Researcher: The target is an ANTAR domain-containing protein from Actinocorallia: MSSEVTSGSLPPVNTSQLEVLIGDLEARTARITESLIAVAEAFEQAPPEVRADAIRLAAETLLSADRP

The starting binder is a nanobody, numbered sequentially along its chain: QVQLQESGGGLVQAGGSLRLSCAASGNISRILLTGWYRQAPGKEREFVASITFDGKIYYADSVKGRFTISRDNAKNTVYLQMNSLKPEDTAVYYCAVLVLGGGGPGGVGAYWGQGTQVTVSS

What does the site look like?

Modeller: It is mostly helical. Binder L33 and L98 sit against a hydrophobic patch around target F43 and A54, while L32, F53 and L100 cover target L57 and T61. The acidic target residues E49 and D53 face CDR2. Every structure and every effect on binding here is computed, not measured.

Researcher: Does K56F/A110S give better affinity than the starting design?

Modeller: No, predicted affinity is poorer. In CDR2, binder K56 forms a salt bridge with target D53, which phenylalanine cannot do. In CDR3, A110 only grazes target A38 and A42. The variant has no reliable pose, so the lost charge is just a plausible cause.

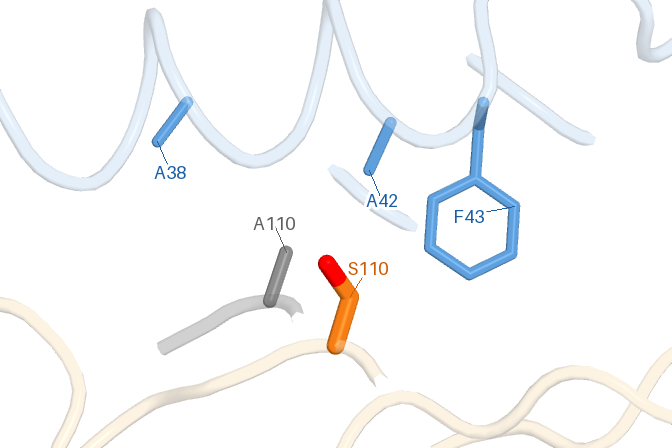
A110S beside target A38, A42 and F43, with the old side chain gray, the new one orange and target residues blue. Dashes in these pictures mark polar contacts in a single prediction; the discussion ignores those that don't recur across predictions.

Researcher: Is the K56Y/L98Y version a better binder?

Modeller: No, it is predicted to be far poorer. It removes the same positive charge and puts a large ring in CDR3 where leucine fits against target V39, F43 and A54. Its placement is too uncertain to show new contacts.

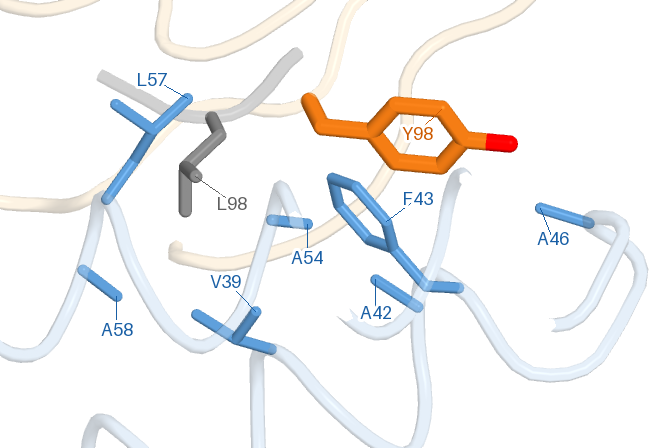
L98Y among target V39, F43, A54 and L57.

Researcher: Does L98Y alone outperform the starting design?

Modeller: No, it underperforms in the prediction, again without a dependable pose. Tyrosine is probably too bulky for that patch. The drop is smaller than with K56Y included, suggesting that replacing the lysine carries its own cost.

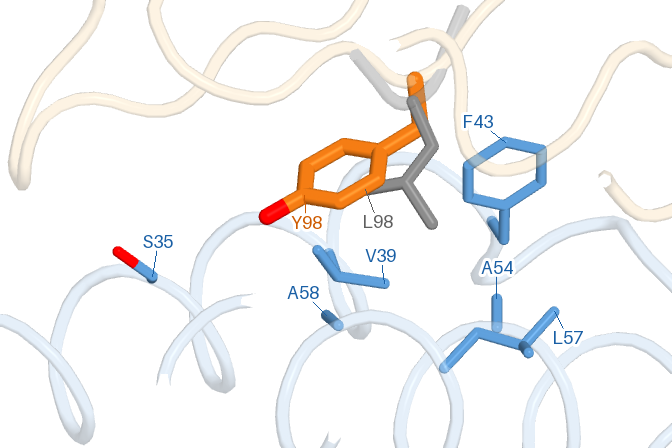
L98Y with target V39, F43, A54 and A58.

Researcher: Does Y58L/G106L improve affinity?

Modeller: No, predicted affinity is about equal. In CDR2, leucine 58 keeps contact with target E49 but loses V50 and the hydrogen bond to D53. In CDR3, leucine 106 reaches target R31, I32 and L62, where glycine offers little. Binder L33 gains contacts while F47, V108 and W112 lose some, so the changes may cancel. The starting design stays.

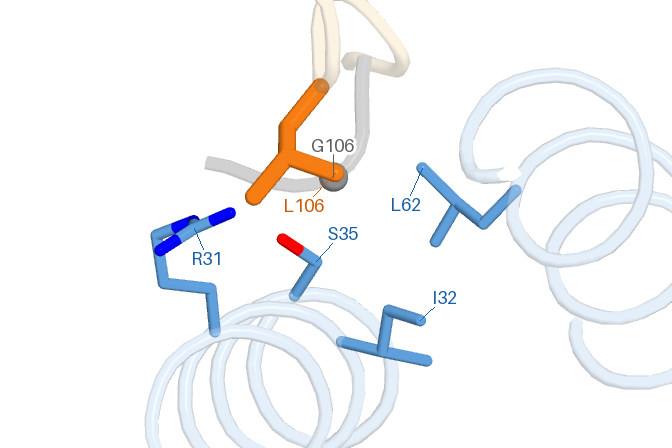
G106L near target R31, I32, S35 and L62.

Researcher: Is P105Y/G107E a better binder?

Modeller: Yes, it is predicted to be better, and becomes the working design. The contacts don't explain why. The old CDR3 residues skim target R31 and L62, and neither replacement touches the target consistently. Binder L33 gains target D53, while V108 loses its backbone hydrogen bond to target S35. Replacing proline and glycine may change the loop's preferred shape.

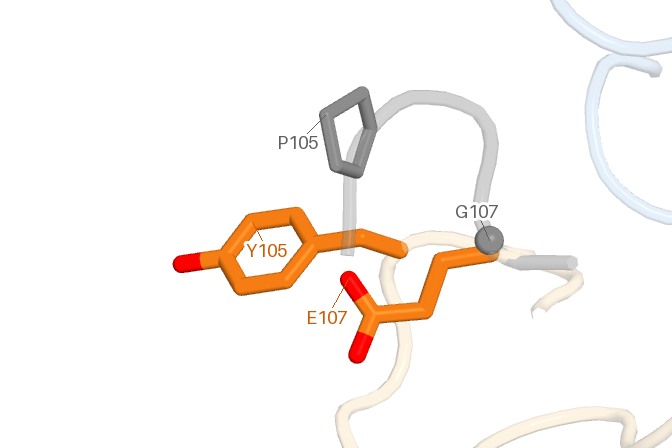
P105Y/G107E, with the old binder laid onto the new pose and no target residue close enough to draw.

Researcher: Does K56R/L100V outperform the working design?

Modeller: Yes, it outperforms in the prediction, and both mutations are kept. Binder R56 preserves the salt bridge to target D53, despite lying near the target's own R56. The shorter valine in CDR3 still rests on target T61. Arginine's broad charged group may suit the aspartate, but neither mutation is tested alone.

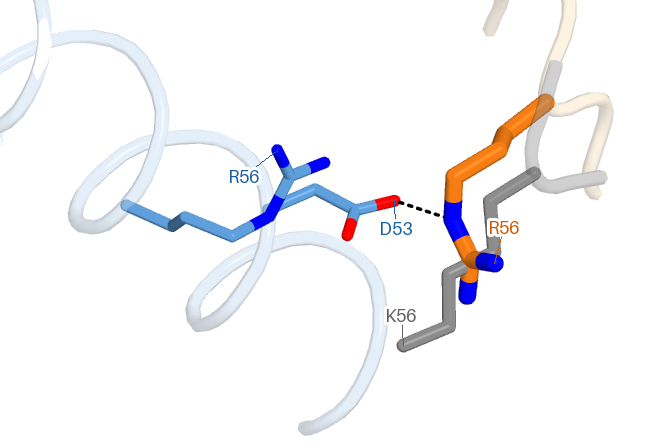
Binder K56R with target D53 and R56.

Researcher: Does G106V give better affinity?

Modeller: No, predicted affinity is about the same, so it is not adopted. Glycine brushes target L62 and A65, and valine settles against A65. That small hydrophobic contact seems to add little.

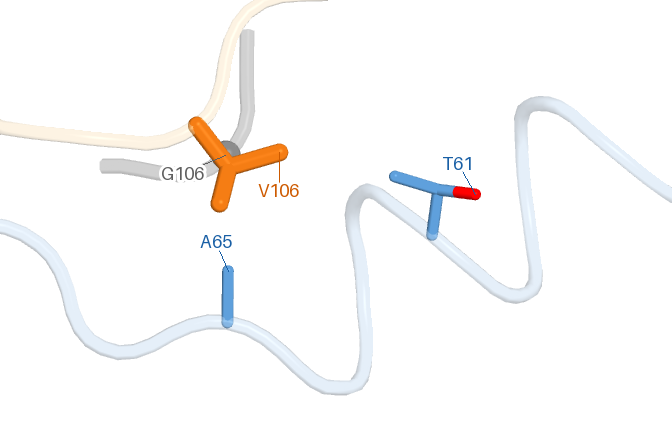
G106V beside target T61 and A65.

Researcher: Is F53S/G106V a better binder?

Modeller: No, it is predicted to be on par, and the working design stands. Valine again meets target A65. In CDR2, serine gives up most of phenylalanine's contact with target L57, and framework Y37 loses target A46. Since G106V alone is neutral, the ring at 53 looks dispensable.

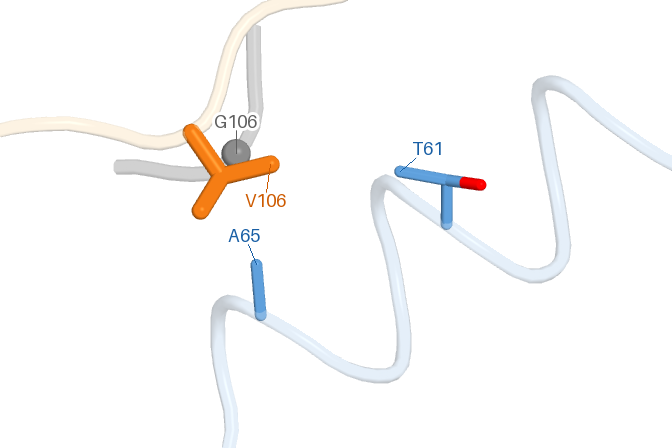
G106V in the F53S/G106V variant, with target T61 and A65.

Researcher: Does L32N/Y58K/G106Y/E107F outperform the working design?

Modeller: No, it is predicted to underperform badly. Asparagine replaces a CDR1 leucine lying on target L57, lysine replaces the ring over target E49 and V50, and two aromatics enter CDR3 near target L62. Lost hydrophobic cover or crowding could be responsible, but no trustworthy pose emerges to tell them apart.

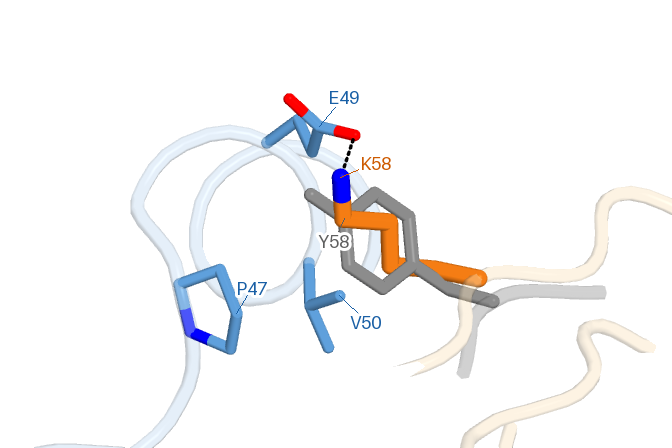
Y58K near target P47, E49 and V50.

Researcher: Does D54E/L98A/G104P/G106V give better affinity?

Modeller: Yes, predicted affinity is better, and all four are carried forward. In CDR2, glutamate keeps aspartate's salt bridge to target R56. Alanine 98 retains target V39 but releases F43 and A54, and position 104 has no consistent contact before or after. Valine 106 now lies against target T61, L62 and R67.

Elsewhere, binder Y37 hydrogen-bonds to the backbone of target A42, V108 regains its bond to S35, and A110 meets A38, though L33 loses D53 and Y37 loses A46. A smaller residue at 98 and a stiffening proline may let CDR3 settle differently, but the credit belongs to the set.

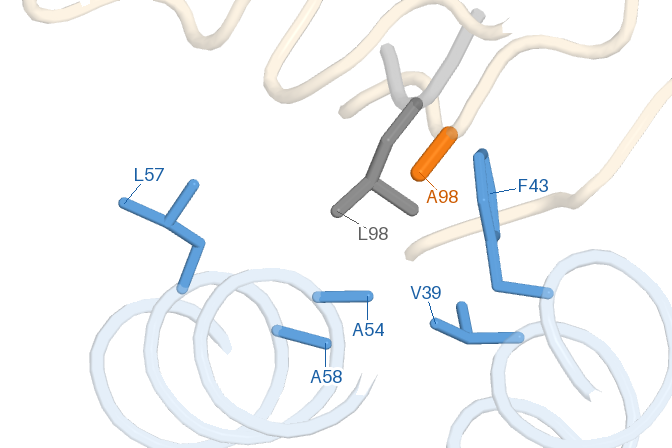
L98A among target V39, F43, A54, L57 and A58.

Researcher: Is the E107K version a better binder?

Modeller: Yes, it is the better binder by prediction and becomes the working design. Glutamate only skims target S35 and L62, whereas lysine forms a salt bridge with target E34. As this is a single mutation, pairing opposite charges is the likely reason.

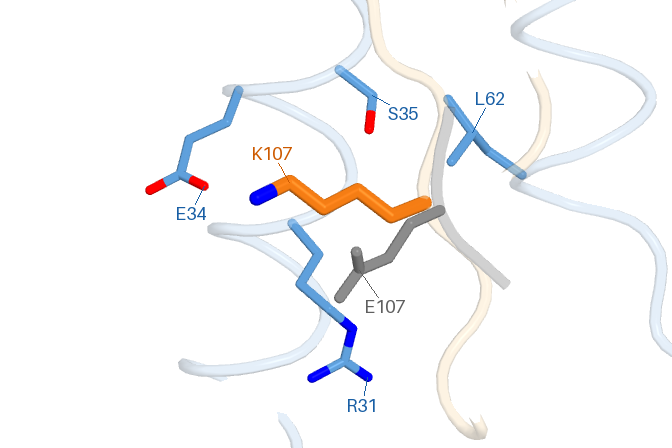
E107K with target R31, E34, S35 and L62.

Researcher: Does Y58K/A110N outperform the working design?

Modeller: No, it is predicted to underperform. Lysine keeps target E49 and V50, adds P47 and forms a salt bridge with E49. Asparagine trades alanine's contact with target A38 for V39 and A42. Binder L32, L33 and E54 gain contacts, but V106 and V108 lose target T61 and W112 loses A42. The new salt bridge may not make up for disturbed packing around CDR3.

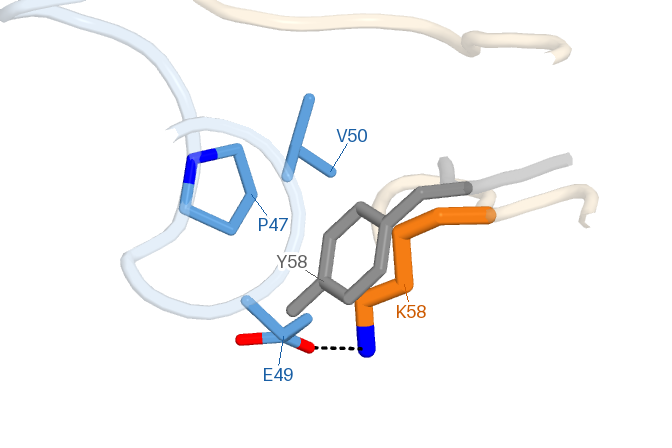
Y58K in the Y58K/A110N variant, with target P47, E49 and V50.

Researcher: Does G35D/S50Y/F53S/Y105N improve affinity?

Modeller: No, predicted affinity is far poorer, with no reliable pose. Binder G35 and S50 are small residues just touching target F43 and V50, so a charge or a ring there may fit badly. F53S is tolerated in an earlier variant, while Y105N removes a ring that now rests on target R31. The individual costs are unknown.

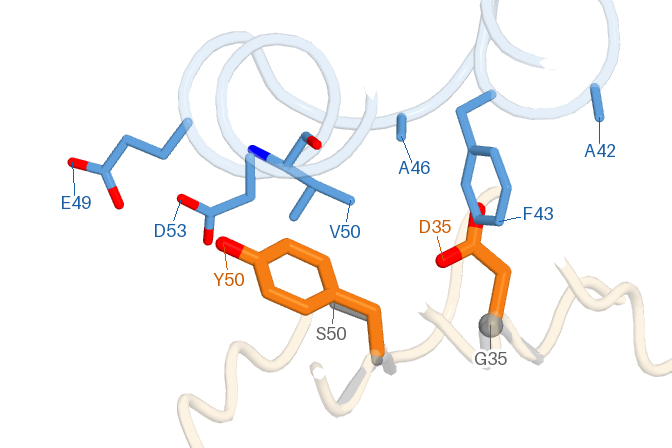
S50Y and G35D laid onto the earlier design's pose, near target F43, V50 and D53.

Researcher: Is L32M/R56F/Y105N/V106H a better binder?

Modeller: No, it is predicted to be much poorer. Methionine keeps target L57 and adds A58, and binder A98 gains F43. But phenylalanine 56 loses the salt bridge to target D53, and positions 105 and 106 leave target R31, T61, L62 and R67, only grazing A65. Binder K107 also loses E34, and A110 loses A38. Losing both salt bridges along with that packing probably explains the drop.

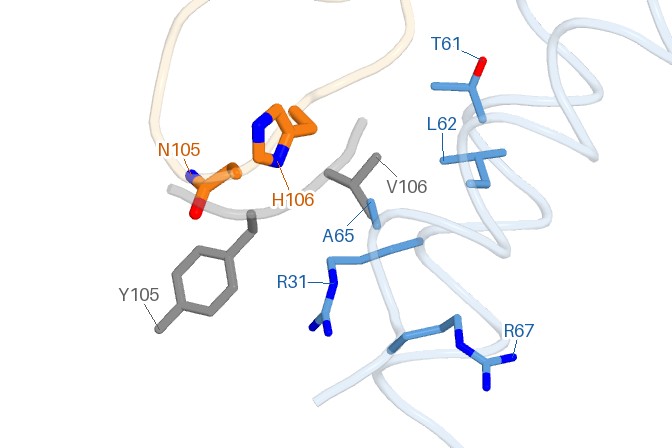
V106H and Y105N with target R31, T61, L62, A65 and R67.

Researcher: Does L33I/Y58H outperform the working design?

Modeller: No, they are predicted to perform alike, so the working design stays. In CDR1, isoleucine covers target F43 and A54 as leucine does. Histidine keeps a ring over target E49 and V50 and adds P47. Both appear to preserve the existing fit.

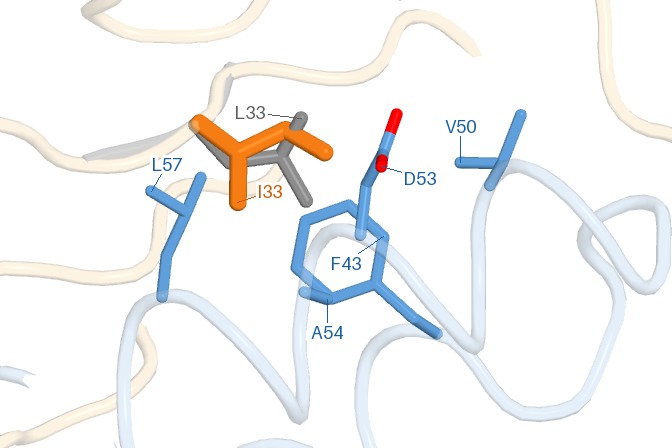
L33I among target F43, V50, D53, A54 and L57.

Researcher: Does Y58S/V100G give better affinity?

Modeller: No, predicted affinity is far poorer. The mutations remove the ring covering target E49 and V50 and the side chain resting on target T61. No dependable pose remains, plausibly because packing is stripped from two separate parts of the site.

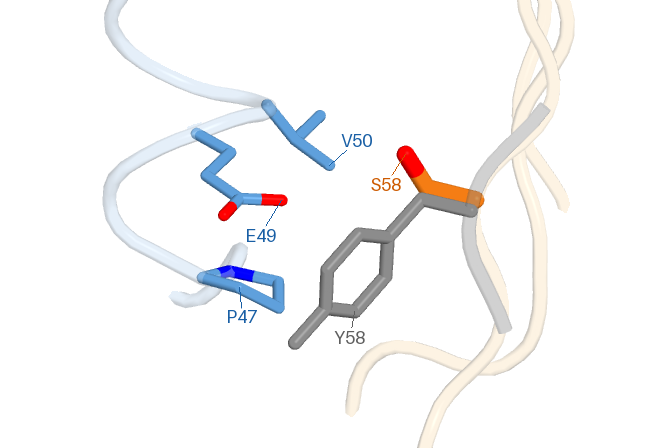
Y58S laid onto the earlier design's pose, with target P47, E49 and V50.

Researcher: Which design is best overall?

Modeller: The one carrying D54E/K56R/L98A/L100V/G104P/P105Y/G106V/G107K relative to the start. It is predicted to bind far better, with a confidently modelled interface: QVQLQESGGGLVQAGGSLRLSCAASGNISRILLTGWYRQAPGKEREFVASITFEGRIYYADSVKGRFTISRDNAKNTVYLQMNSLKPEDTAVYYCAVAVVGGGPYVKVGAYWGQGTQVTVSS

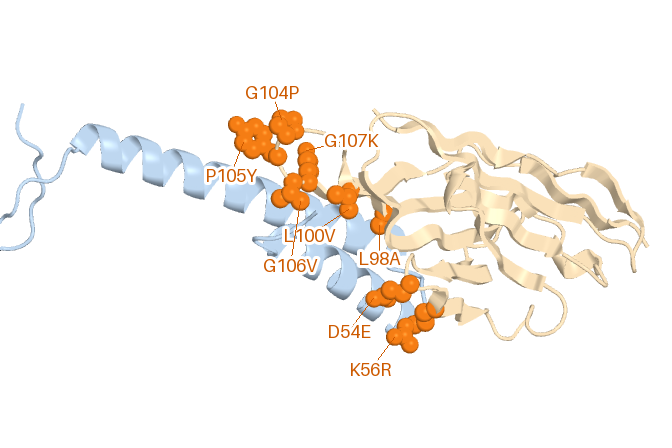
The final complex, with the target pale blue, the binder pale orange and side chains that differ from the start as orange spheres.

Researcher: What does this target want from a binder?

Modeller: The predictions favor hydrophobic packing along its helices, supported by matched charges. Binder 32 and 33 suit aliphatic side chains against target L57, F43 and A54, and valines at 100, 106 and 108 cover the region around T61 and L62. Position 58 suits tyrosine or histidine over target E49 and V50, while framework Y37, F47 and W112 hold the stretch from A42 to V50. The favored charges are positive at 56 for target D53, positive at 107 for E34, and negative at 54 for target R56.

The predictions disfavor tyrosine at 98. Less certainly, because these changes come in combinations, they argue against aromatics at 56, charge or bulk at 35 and 50, polar replacements at 110, and stripping the side chains at 58 and 100.